# Tuning a helical minibinder against QueE

The site considered here, on 7-carboxy-7-deazaguanine synthase (QueE) from Hyperthermus butylicus, posed a mixed chemical problem. Leucines and prolines lay among charged and polar groups on helices and loops, so a binder had to cover greasy surface while compensating any polar groups it stripped of water.

Target sequence: MSRSARRKTSALNTVLRVVEVFASIQGEGPFTGTYSVFVRLAGCNLRCPFCDTRYAWSLEAGKPLGVEELVEEIARYEPSLVVITGGEPLLQRHPLNSLVEGLESLGLRVQLETNGILPAPARDEQLWRVYHVVSPKDVPVRVPGAKLHPSWVDYARATGRAWFKFLVANEQHVREVAEYVAKLGIPRSRVYIMPLTPEKLDMKELLELHSRIASLAVKWRLNFSPRLHLLVQLP

Starting minibinder, 108 residues: GSLEELFEEFLEITYEMLEHIYKAMDAAERGDEETAKKHIEEALKLSEKLLEIARKAGSPELEKLARHLHETIKEMKEAFEKGDFERAIELMWEIIETVFEIIDIIES

Folding the sequences together gives this model.
């Protein structure tokens, strides 16, 4: 490859379609409460009826940003955690690996959020070394086409860097999750259940739902994930 | 299989094809032309399978998109072989956009 060819292919590898970048608190999963910068990537391979970020579904929702520019923007926030989310971030896998490389070169800790349809990172990817919160959408919520790729369980065992988070509305859903993770061999210490919140709940209803699901987590010996940002009214 | 099974297979092969496209571009960036060519050839084979599945599914819309993918990957291969890497990058984005169209059709 000529120098010019490498520069042009590097441009493809160094551009992401980004919907938004903002500072907030990680409200879900194992890093709940951490001061974070969120990077929402455009494009999703699902159309979940309960999705609260539908504006990120289309690739055209994102603006092209250079990875180096994005690393600089993120760094200015001085985050304790960089959360890469979307849509489905792994649809932009190649430039995403470049972003992760840039962030790690600055010592920034990275977490990816994924629906787990696309394969887990390979050993030779920059994504191999970051944390992943995998939110399967086939159980209990049964989104069509949402089959979890089996490599995520293998990745979690090999690295200890993946957790599995499930949306649940009731005890029947929790039972289904418990059966599902047992079948796949996912240990309870890696499993979170989280309230499936309707679009419009007042604060009392939101707290009651959190209380019910948290009680079920205790009953079923699973970890509980709040939606903390909703409770404290942050983005 | 059923129509649902054909659509699921179509998506799985589409994702595998896209992964090869990304690996080809990564290898090209490293100057590893042999690896890049290997992945482009795999992507091309997978796009032929997509056309076969679309025909089996009897979906004119998917067949049109599968044909577009196949032809775009062929053009990308030719651009890559000629050293026209600016053109190859443009075609890569067209492939990605077509993949999102396929996802929208199947997931809707």
């Amino acid at each position: 490859m000529s120098r010019s060819a490498r520069r042009k292919t590097s441009a493809l590898n160094t551009v992401l379609r980004v919907v938004e970048v903002f500072a907030s608190i990680q409200g879900e999963g194992p890093f709940t409460g951490t001061y974070s910068v969120f990077v929402r990537l455009a494009g999703c391979n699902l159309r979940c009826p309960f999705c609260d970020t539908r504006y990120a579904w289309s690739l055209e929702a994102g603006k092209p940003l250079g990875v180096e520019e994005l690393v600089e923007e993120i760094a200015r926030y001085e985050p304790s955690l960089v959360v890469i989310t979307g849509g489905e971030p792994l649809l932009q896998r190649h430039p995403l690996n470049s972003l992760v490389e840039g962030l790690e070169s600055l010592g920034l800790r990275v977490q990816l959020e994924t629906n787990g349809i696309l394969p887990a990172p390979a050993r030779d990817e920059q994504l191999w070394r970051v944390y992943h919160v995998v939110s399967p959408k086939d159980v209990p919520v049964r989104v069509p086409g949402a089959k979890l790729h089996p490599s995520w369980v293998d990745y979690a065992r090999a690295t200890g860097r993946a957790w599995f988070k499930f949306l649940v509305a009731n005890e029947q859903h929790v039972r289904e999750v418990a059966e599902y993770v047992a079948k796949l061999g996912i240990p309870r210490s890696r499993v979170y259940i989280m309230p499936l919140t309707p679009e419009k709940l007042d604060m009392k209803e939101l707290l009651e739902l959190h209380s019910r699901i948290a009680s079920l987590a205790v009953k079923w010996r699973l970890n509980f994930s709040p939606r903390l940002h909703l409770l404290v009214q942050l983005p | 299989g059923s129509l649902e099974e054909l659509f699921e297979e179509f998506l799985e092969i589409t994702y595998e094809m896209l992964e090869h496209i990304y690996k080809a571009m990564d290898a090209a960036e490293r100057g590893d032309e042999e690896t890049a060519k290997k992945h482009i050839e795999e992507a091309l084979k997978l796009s032929e399978k997509l056309l076969e599945i679309a025909r089996k599914a009897g979906s004119p819309e998917l067949e049109k998109l599968a044909r577009h993918l196949h032809e775009t990957i062929k053009e990308m291969k030719e651009a890559f072989e000629k050293g026209d890497f600016e053109r190859a990058i443009e075609l890569m984005w067209e492939i990605i956009e077509t993949v999102f169209e396929i996802i929208d059709i199947i997931e809707s």

Every structure and binding outcome below came from prediction, and nothing was measured. Each trial was compared with the parent sequence, meaning the best design up to that point.

## 1. E19L, D26E and E29K

These edits replaced three acidic residues on binder helix 1, whose contacts were unknown because the starting design could not be docked reliably. The prediction stayed equally poor. The variant had no dependable placement either, leaving no contacts to interpret, and the edits were dropped.

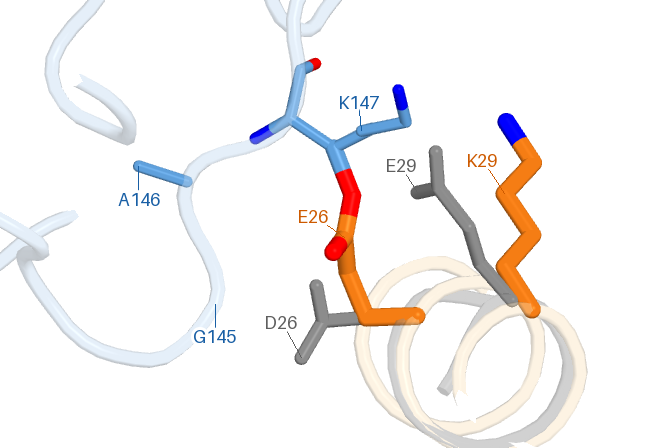
D26E and E29K are overlaid near target Gly145, Ala146 and Lys147, with old side chains gray, new ones orange and target residues blue. Here and below, any dashes link polar atoms that lie close in one sampled model; the discussion ignores those that don't recur across predictions.

## 2. M25L, D26E and E29K

Two of those edits returned alongside M25L, another helix 1 position without assignable contacts. The modelled interface improved greatly, and this became the parent sequence.

Binder Leu25 rested against target His94, binder Glu26 hydrogen-bonded to that histidine, and binder Lys29 formed a salt bridge with target Glu101. Together they probably located helix 1 on the target. D26E and E29K had not sufficed in trial 1, so adding Leu25, retaining Glu19 or both seemed to matter in this background.

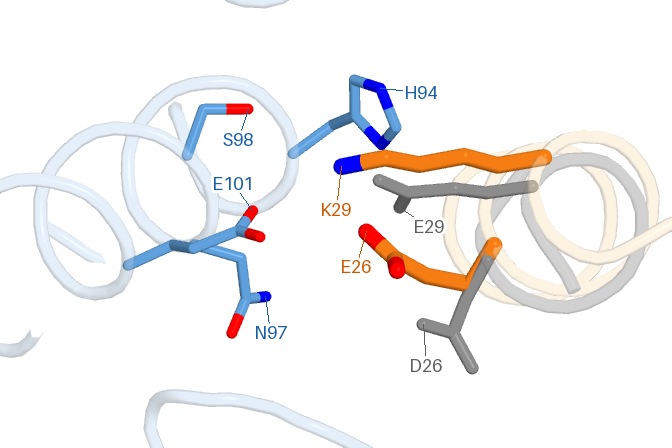
D26E and E29K are overlaid beside target His94, Asn97, Ser98 and Glu101.

## 3. L25M and D104W

Binder Leu25 had contacted target His94, while Asp104 on binder helix 4 had paired with target Arg47. Predicted affinity was far lower, and both edits were discarded. No reliable binding mode remained. Exchanging a salt bridge for a bulky, neutral indole was a plausible cause, although D104W was not tested alone.

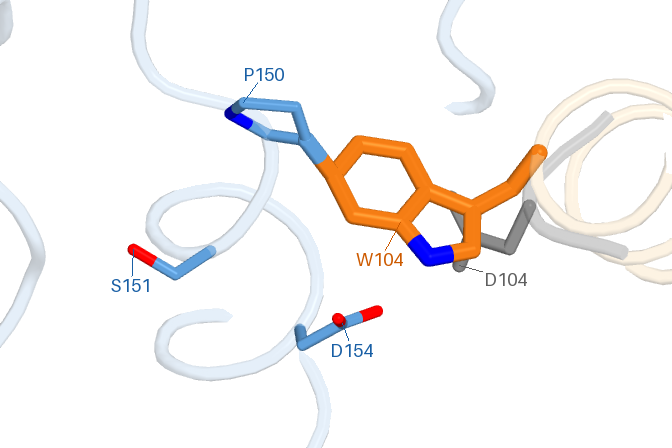
D104W is overlaid near target Pro150, Ser151 and Asp154.

## 4. L25M and I96L

The same edit beside target His94 was combined with one at binder Ile96, on helix 4, which had grazed target Leu59 and Leu91. The modelled interface deteriorated, so the parent sequence stood.

Binder Met25 kept the histidine contact, and binder Leu96 and Tyr22 settled against target Leu91, but binder Met92 left target Pro95. Moving the side chain's branch point may have altered how helix 4 sat.

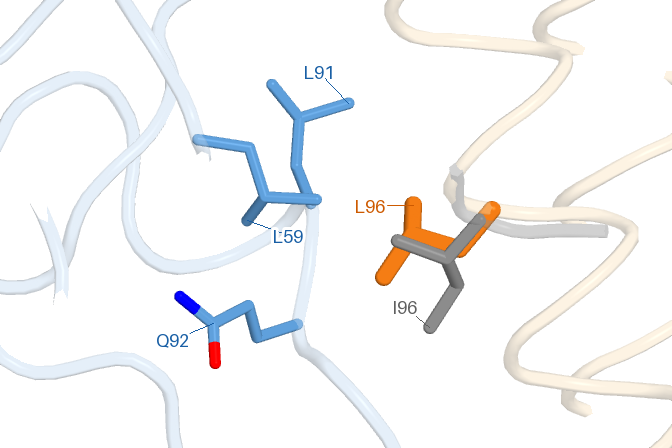
I96L is shown with target Leu59, Leu91 and Gln92.

## 5. E107Y

Binder Glu107, at the end of helix 4, had only brushed target Asn45, Arg47 and Pro144. Predicted affinity was slightly higher with tyrosine, and the edit was kept. The new side chain lay against target Arg47, probably offering a broader surface to the arginine's long chain and flat guanidinium group.

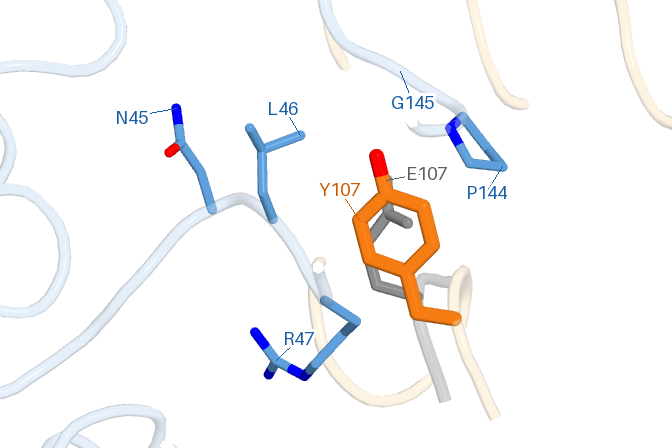
E107Y is shown with target Asn45, Arg47 and Pro144.

## 6. L25M, F100W and Y107E

Phe100, on binder helix 4, had covered target Gly43, Cys44, Leu59 and Leu91; binder Leu25 and Tyr107 had met target His94 and Arg47, respectively. The modelled interface deteriorated sharply, and nothing was carried forward. The binder could no longer be placed with confidence. Tryptophan may have been too large for the patch, though the accompanying edits could have contributed.

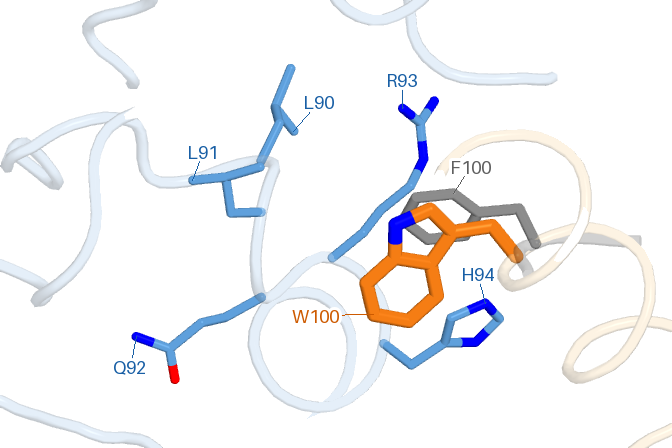
F100W is overlaid near target Leu90 through His94.

## 7. L25M, E26L and Y107E

Binder Leu25 and Glu26 had both engaged target His94, and binder Tyr107 had leaned on target Arg47. Much lower predicted affinity left the parent sequence in place.

The binder shifted, bringing its Leu26 against target Asp124 and Glu125. Its Met25 and Glu107 kept the old partners, its Trp93 gained target Pro95, and its Phe100 lost target Cys44. Removing a hydrogen bond and an aromatic contact together may have loosened the arrangement, but no single edit could be blamed.

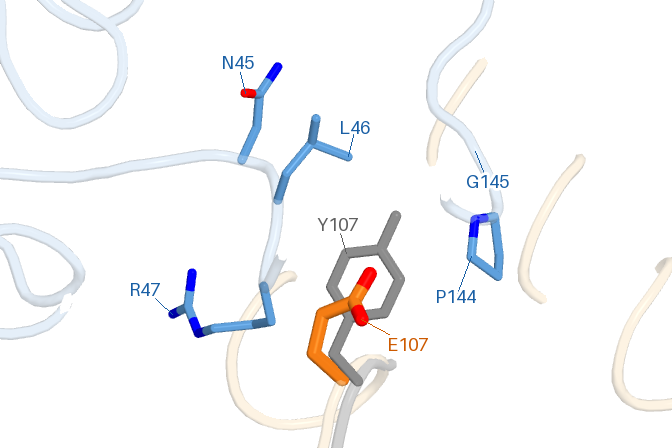
Y107E appears beside target Asn45, Arg47 and Pro144.

## 8. L25M

Here binder Leu25, which lay against target His94, was changed alone. Predicted affinity was essentially unchanged, and leucine stayed. Methionine made the same contact, suggesting that either hydrophobic side chain served. The earlier losses therefore probably arose from its companion edits or from the combinations.

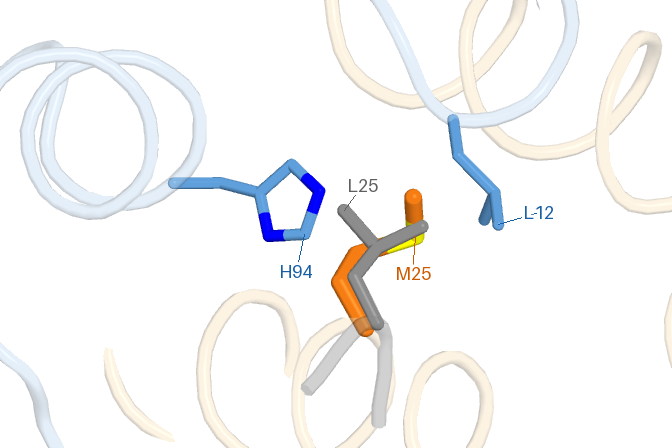
L25M is shown with target Leu12 and His94.

## 9. E19W, L25M and Y107E

Binder Glu19, Leu25 and Tyr107 had touched target Pro119, His94 and Arg47, respectively. A large deterioration of the modelled interface followed, and the edits were dropped. With no trustworthy docked structure, contacts could not explain it. The bulky indole may have fitted poorly near target Pro119, compounding the loss of the tyrosine.

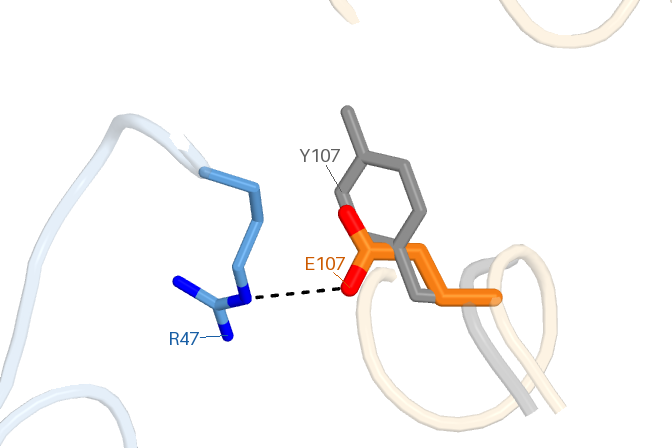
Y107E is overlaid near target Arg47.

## 10. L25M and Y107N

These edits again replaced the binder's leucine at target His94 and its tyrosine at target Arg47. The modelled interface held about level, and the parent sequence was retained. Both replacements preserved those contacts, so an aromatic ring at binder position 107 appeared dispensable.

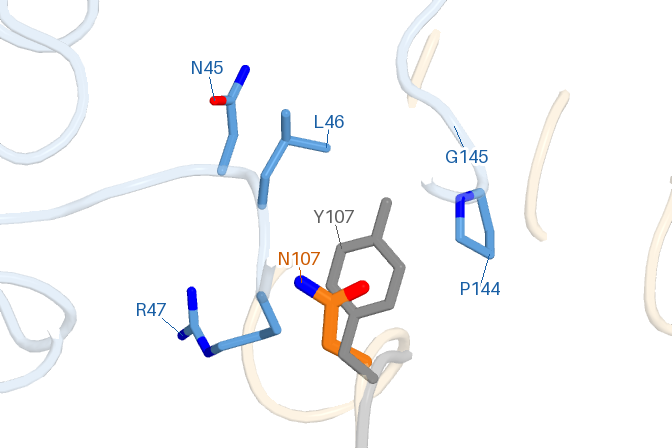
Y107N is shown with target Asn45, Arg47 and Pro144.

## 11. E19Y, K23R and F100L

On binder helix 1, Glu19 had touched target Pro119 and Lys23 had lacked a steady partner. Binder Phe100 had spanned target Gly43, Cys44, Leu59 and Leu91. Predicted affinity was higher, and all three edits entered the parent sequence.

Binder Tyr19 reached target Arg93 as well as Pro119, binder Arg23 formed a salt bridge with target Asp124, and binder Leu100 retained target Cys44 and Leu59. Elsewhere, binder Tyr15 gained hydrogen bonds to target Asn45 and binder Glu26 met target Asn97, while binder Tyr22 left target His94. Broader engagement by helix 1 plausibly outweighed the smaller footprint at position 100, but the credit belonged to the set.

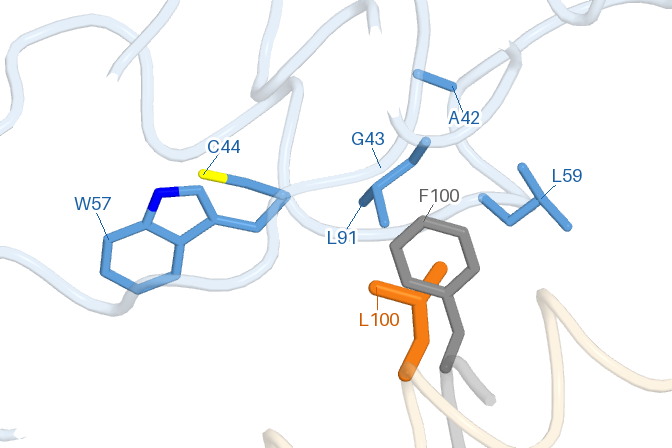
F100L is shown with target Gly43, Cys44, Trp57, Leu59 and Leu91.

## 12. Y107I

Binder Tyr107 by now contacted target Leu46, Arg47 and Pro144, also hydrogen-bonding to the proline's backbone. Isoleucine left predicted affinity about the same and was not adopted.

It preserved the packing without the hydrogen bond. Among other changes, binder Glu12 gained a salt bridge to target Lys147, while binder Ile103 lost target Arg47. Such exchanges may have balanced out.

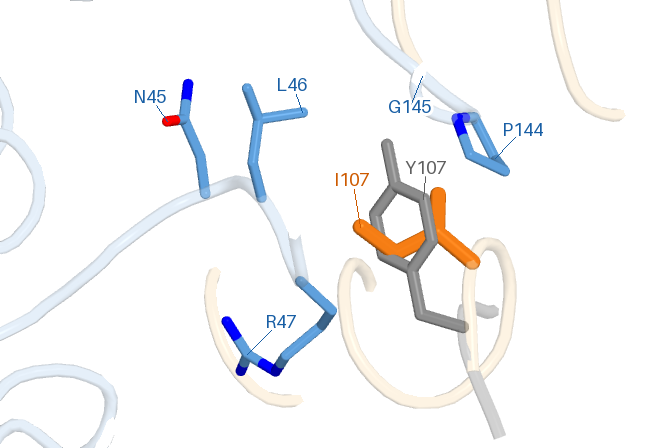
Y107I appears with target Leu46, Arg47 and Pro144.

## 13. L25M, E26L and E101R

Binder Leu25 and Glu26 had engaged target His94, with the glutamate also touching target Asn97. The binder's own Glu101, on helix 4, had no steady partner. The modelled interface was about as good as before, and the parent sequence stood.

Binder Met25 still met the histidine, Leu26 made only glancing contacts, and Arg101 stayed unpaired. Binder Lys29 lost its salt bridge, while binder Arg30 gained a hydrogen bond to the backbone of target Asp124. E26L may have been better tolerated than in trial 7 because Tyr107 remained and helix 1 had more support.

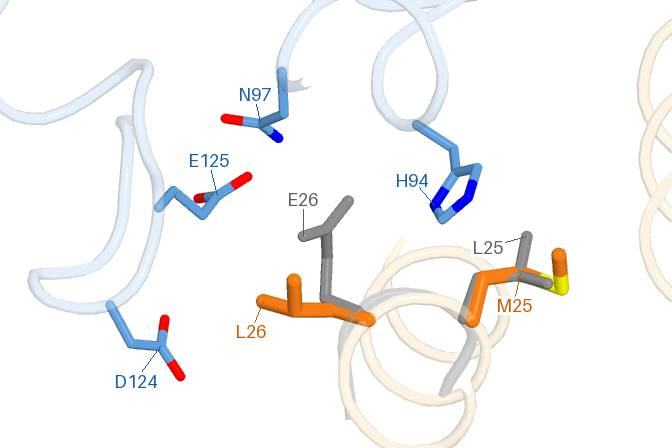
E26L and L25M are shown with target His94, Asn97, Asp124 and Glu125.

## 14. D84E and W93V

Asp84, in a binder loop, had made no lasting target contact, whereas Trp93 on binder helix 4 had covered target Arg17, Leu59, Gln92 and Pro95. Predicted affinity hardly moved, and neither edit was kept.

Binder Glu84 remained unengaged, and Val93 merely skimmed target Arg17 and Leu59. New contacts, including a hydrogen bond from binder Tyr22 to the backbone of target Leu90, may have compensated.

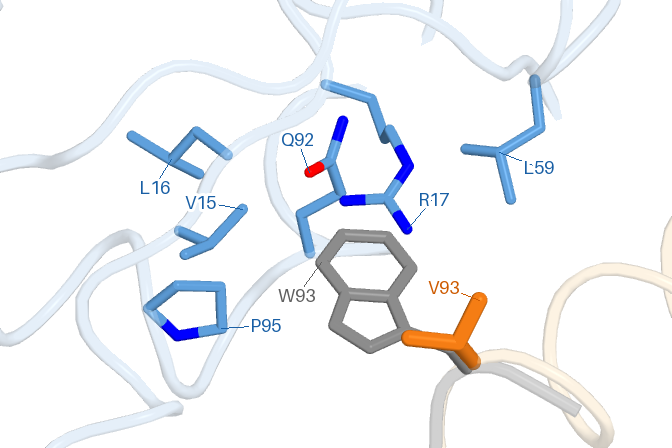
W93V is shown with target Arg17, Leu59, Gln92 and Pro95.

## What this target wants from a binder

The best design came from trial 11. It carried E19Y, K23R, M25L, D26E, E29K, F100L and E107Y, and its confidently modelled interface was a large improvement on the start.

Final sequence: GSLEELFEEFLEITYEMLYHIYRALEAAKRGDEETAKKHIEEALKLSEKLLEIARKAGSPELEKLARHLHETIKEMKEAFEKGDFERAIELMWEIIETVLEIIDIIYS

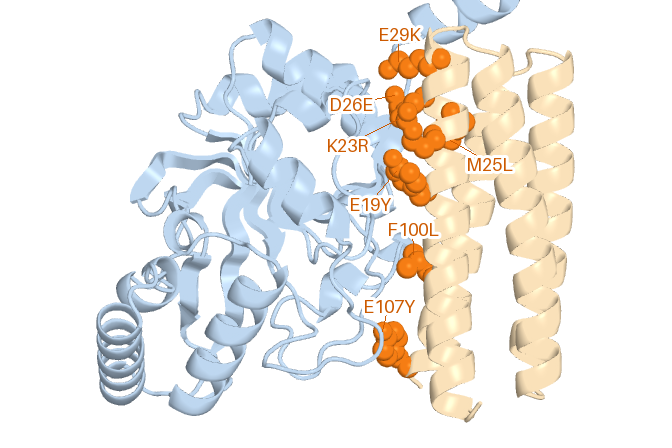
The final complex shows the target in pale blue and the binder in pale orange, with side chains changed from the start as orange spheres.

The predictions favored an interface carried by binder helices 1 and 4. On helix 1, that meant leucine or methionine at 25 and glutamate at 26 against target His94, with positive side chains at 23, 29 and 30 facing target Asp124 and Glu101. Binder tyrosines at 15, 19 and 22 covered the surface around target Asn45, Pro119 and Leu91.

On helix 4, they favored Met92 against target His94 and Pro95, leucine or phenylalanine at 100 against target Cys44 and Leu59, and Asp104 paired with target Arg47. Binder position 107 accepted varied uncharged side chains, and Trp93 appeared replaceable despite its broad contact.

The predictions disfavored designs with tryptophan at binder position 19, 100 or 104, leucine at 96, or E26L together with Y107E, although each of these was tested only alongside other edits.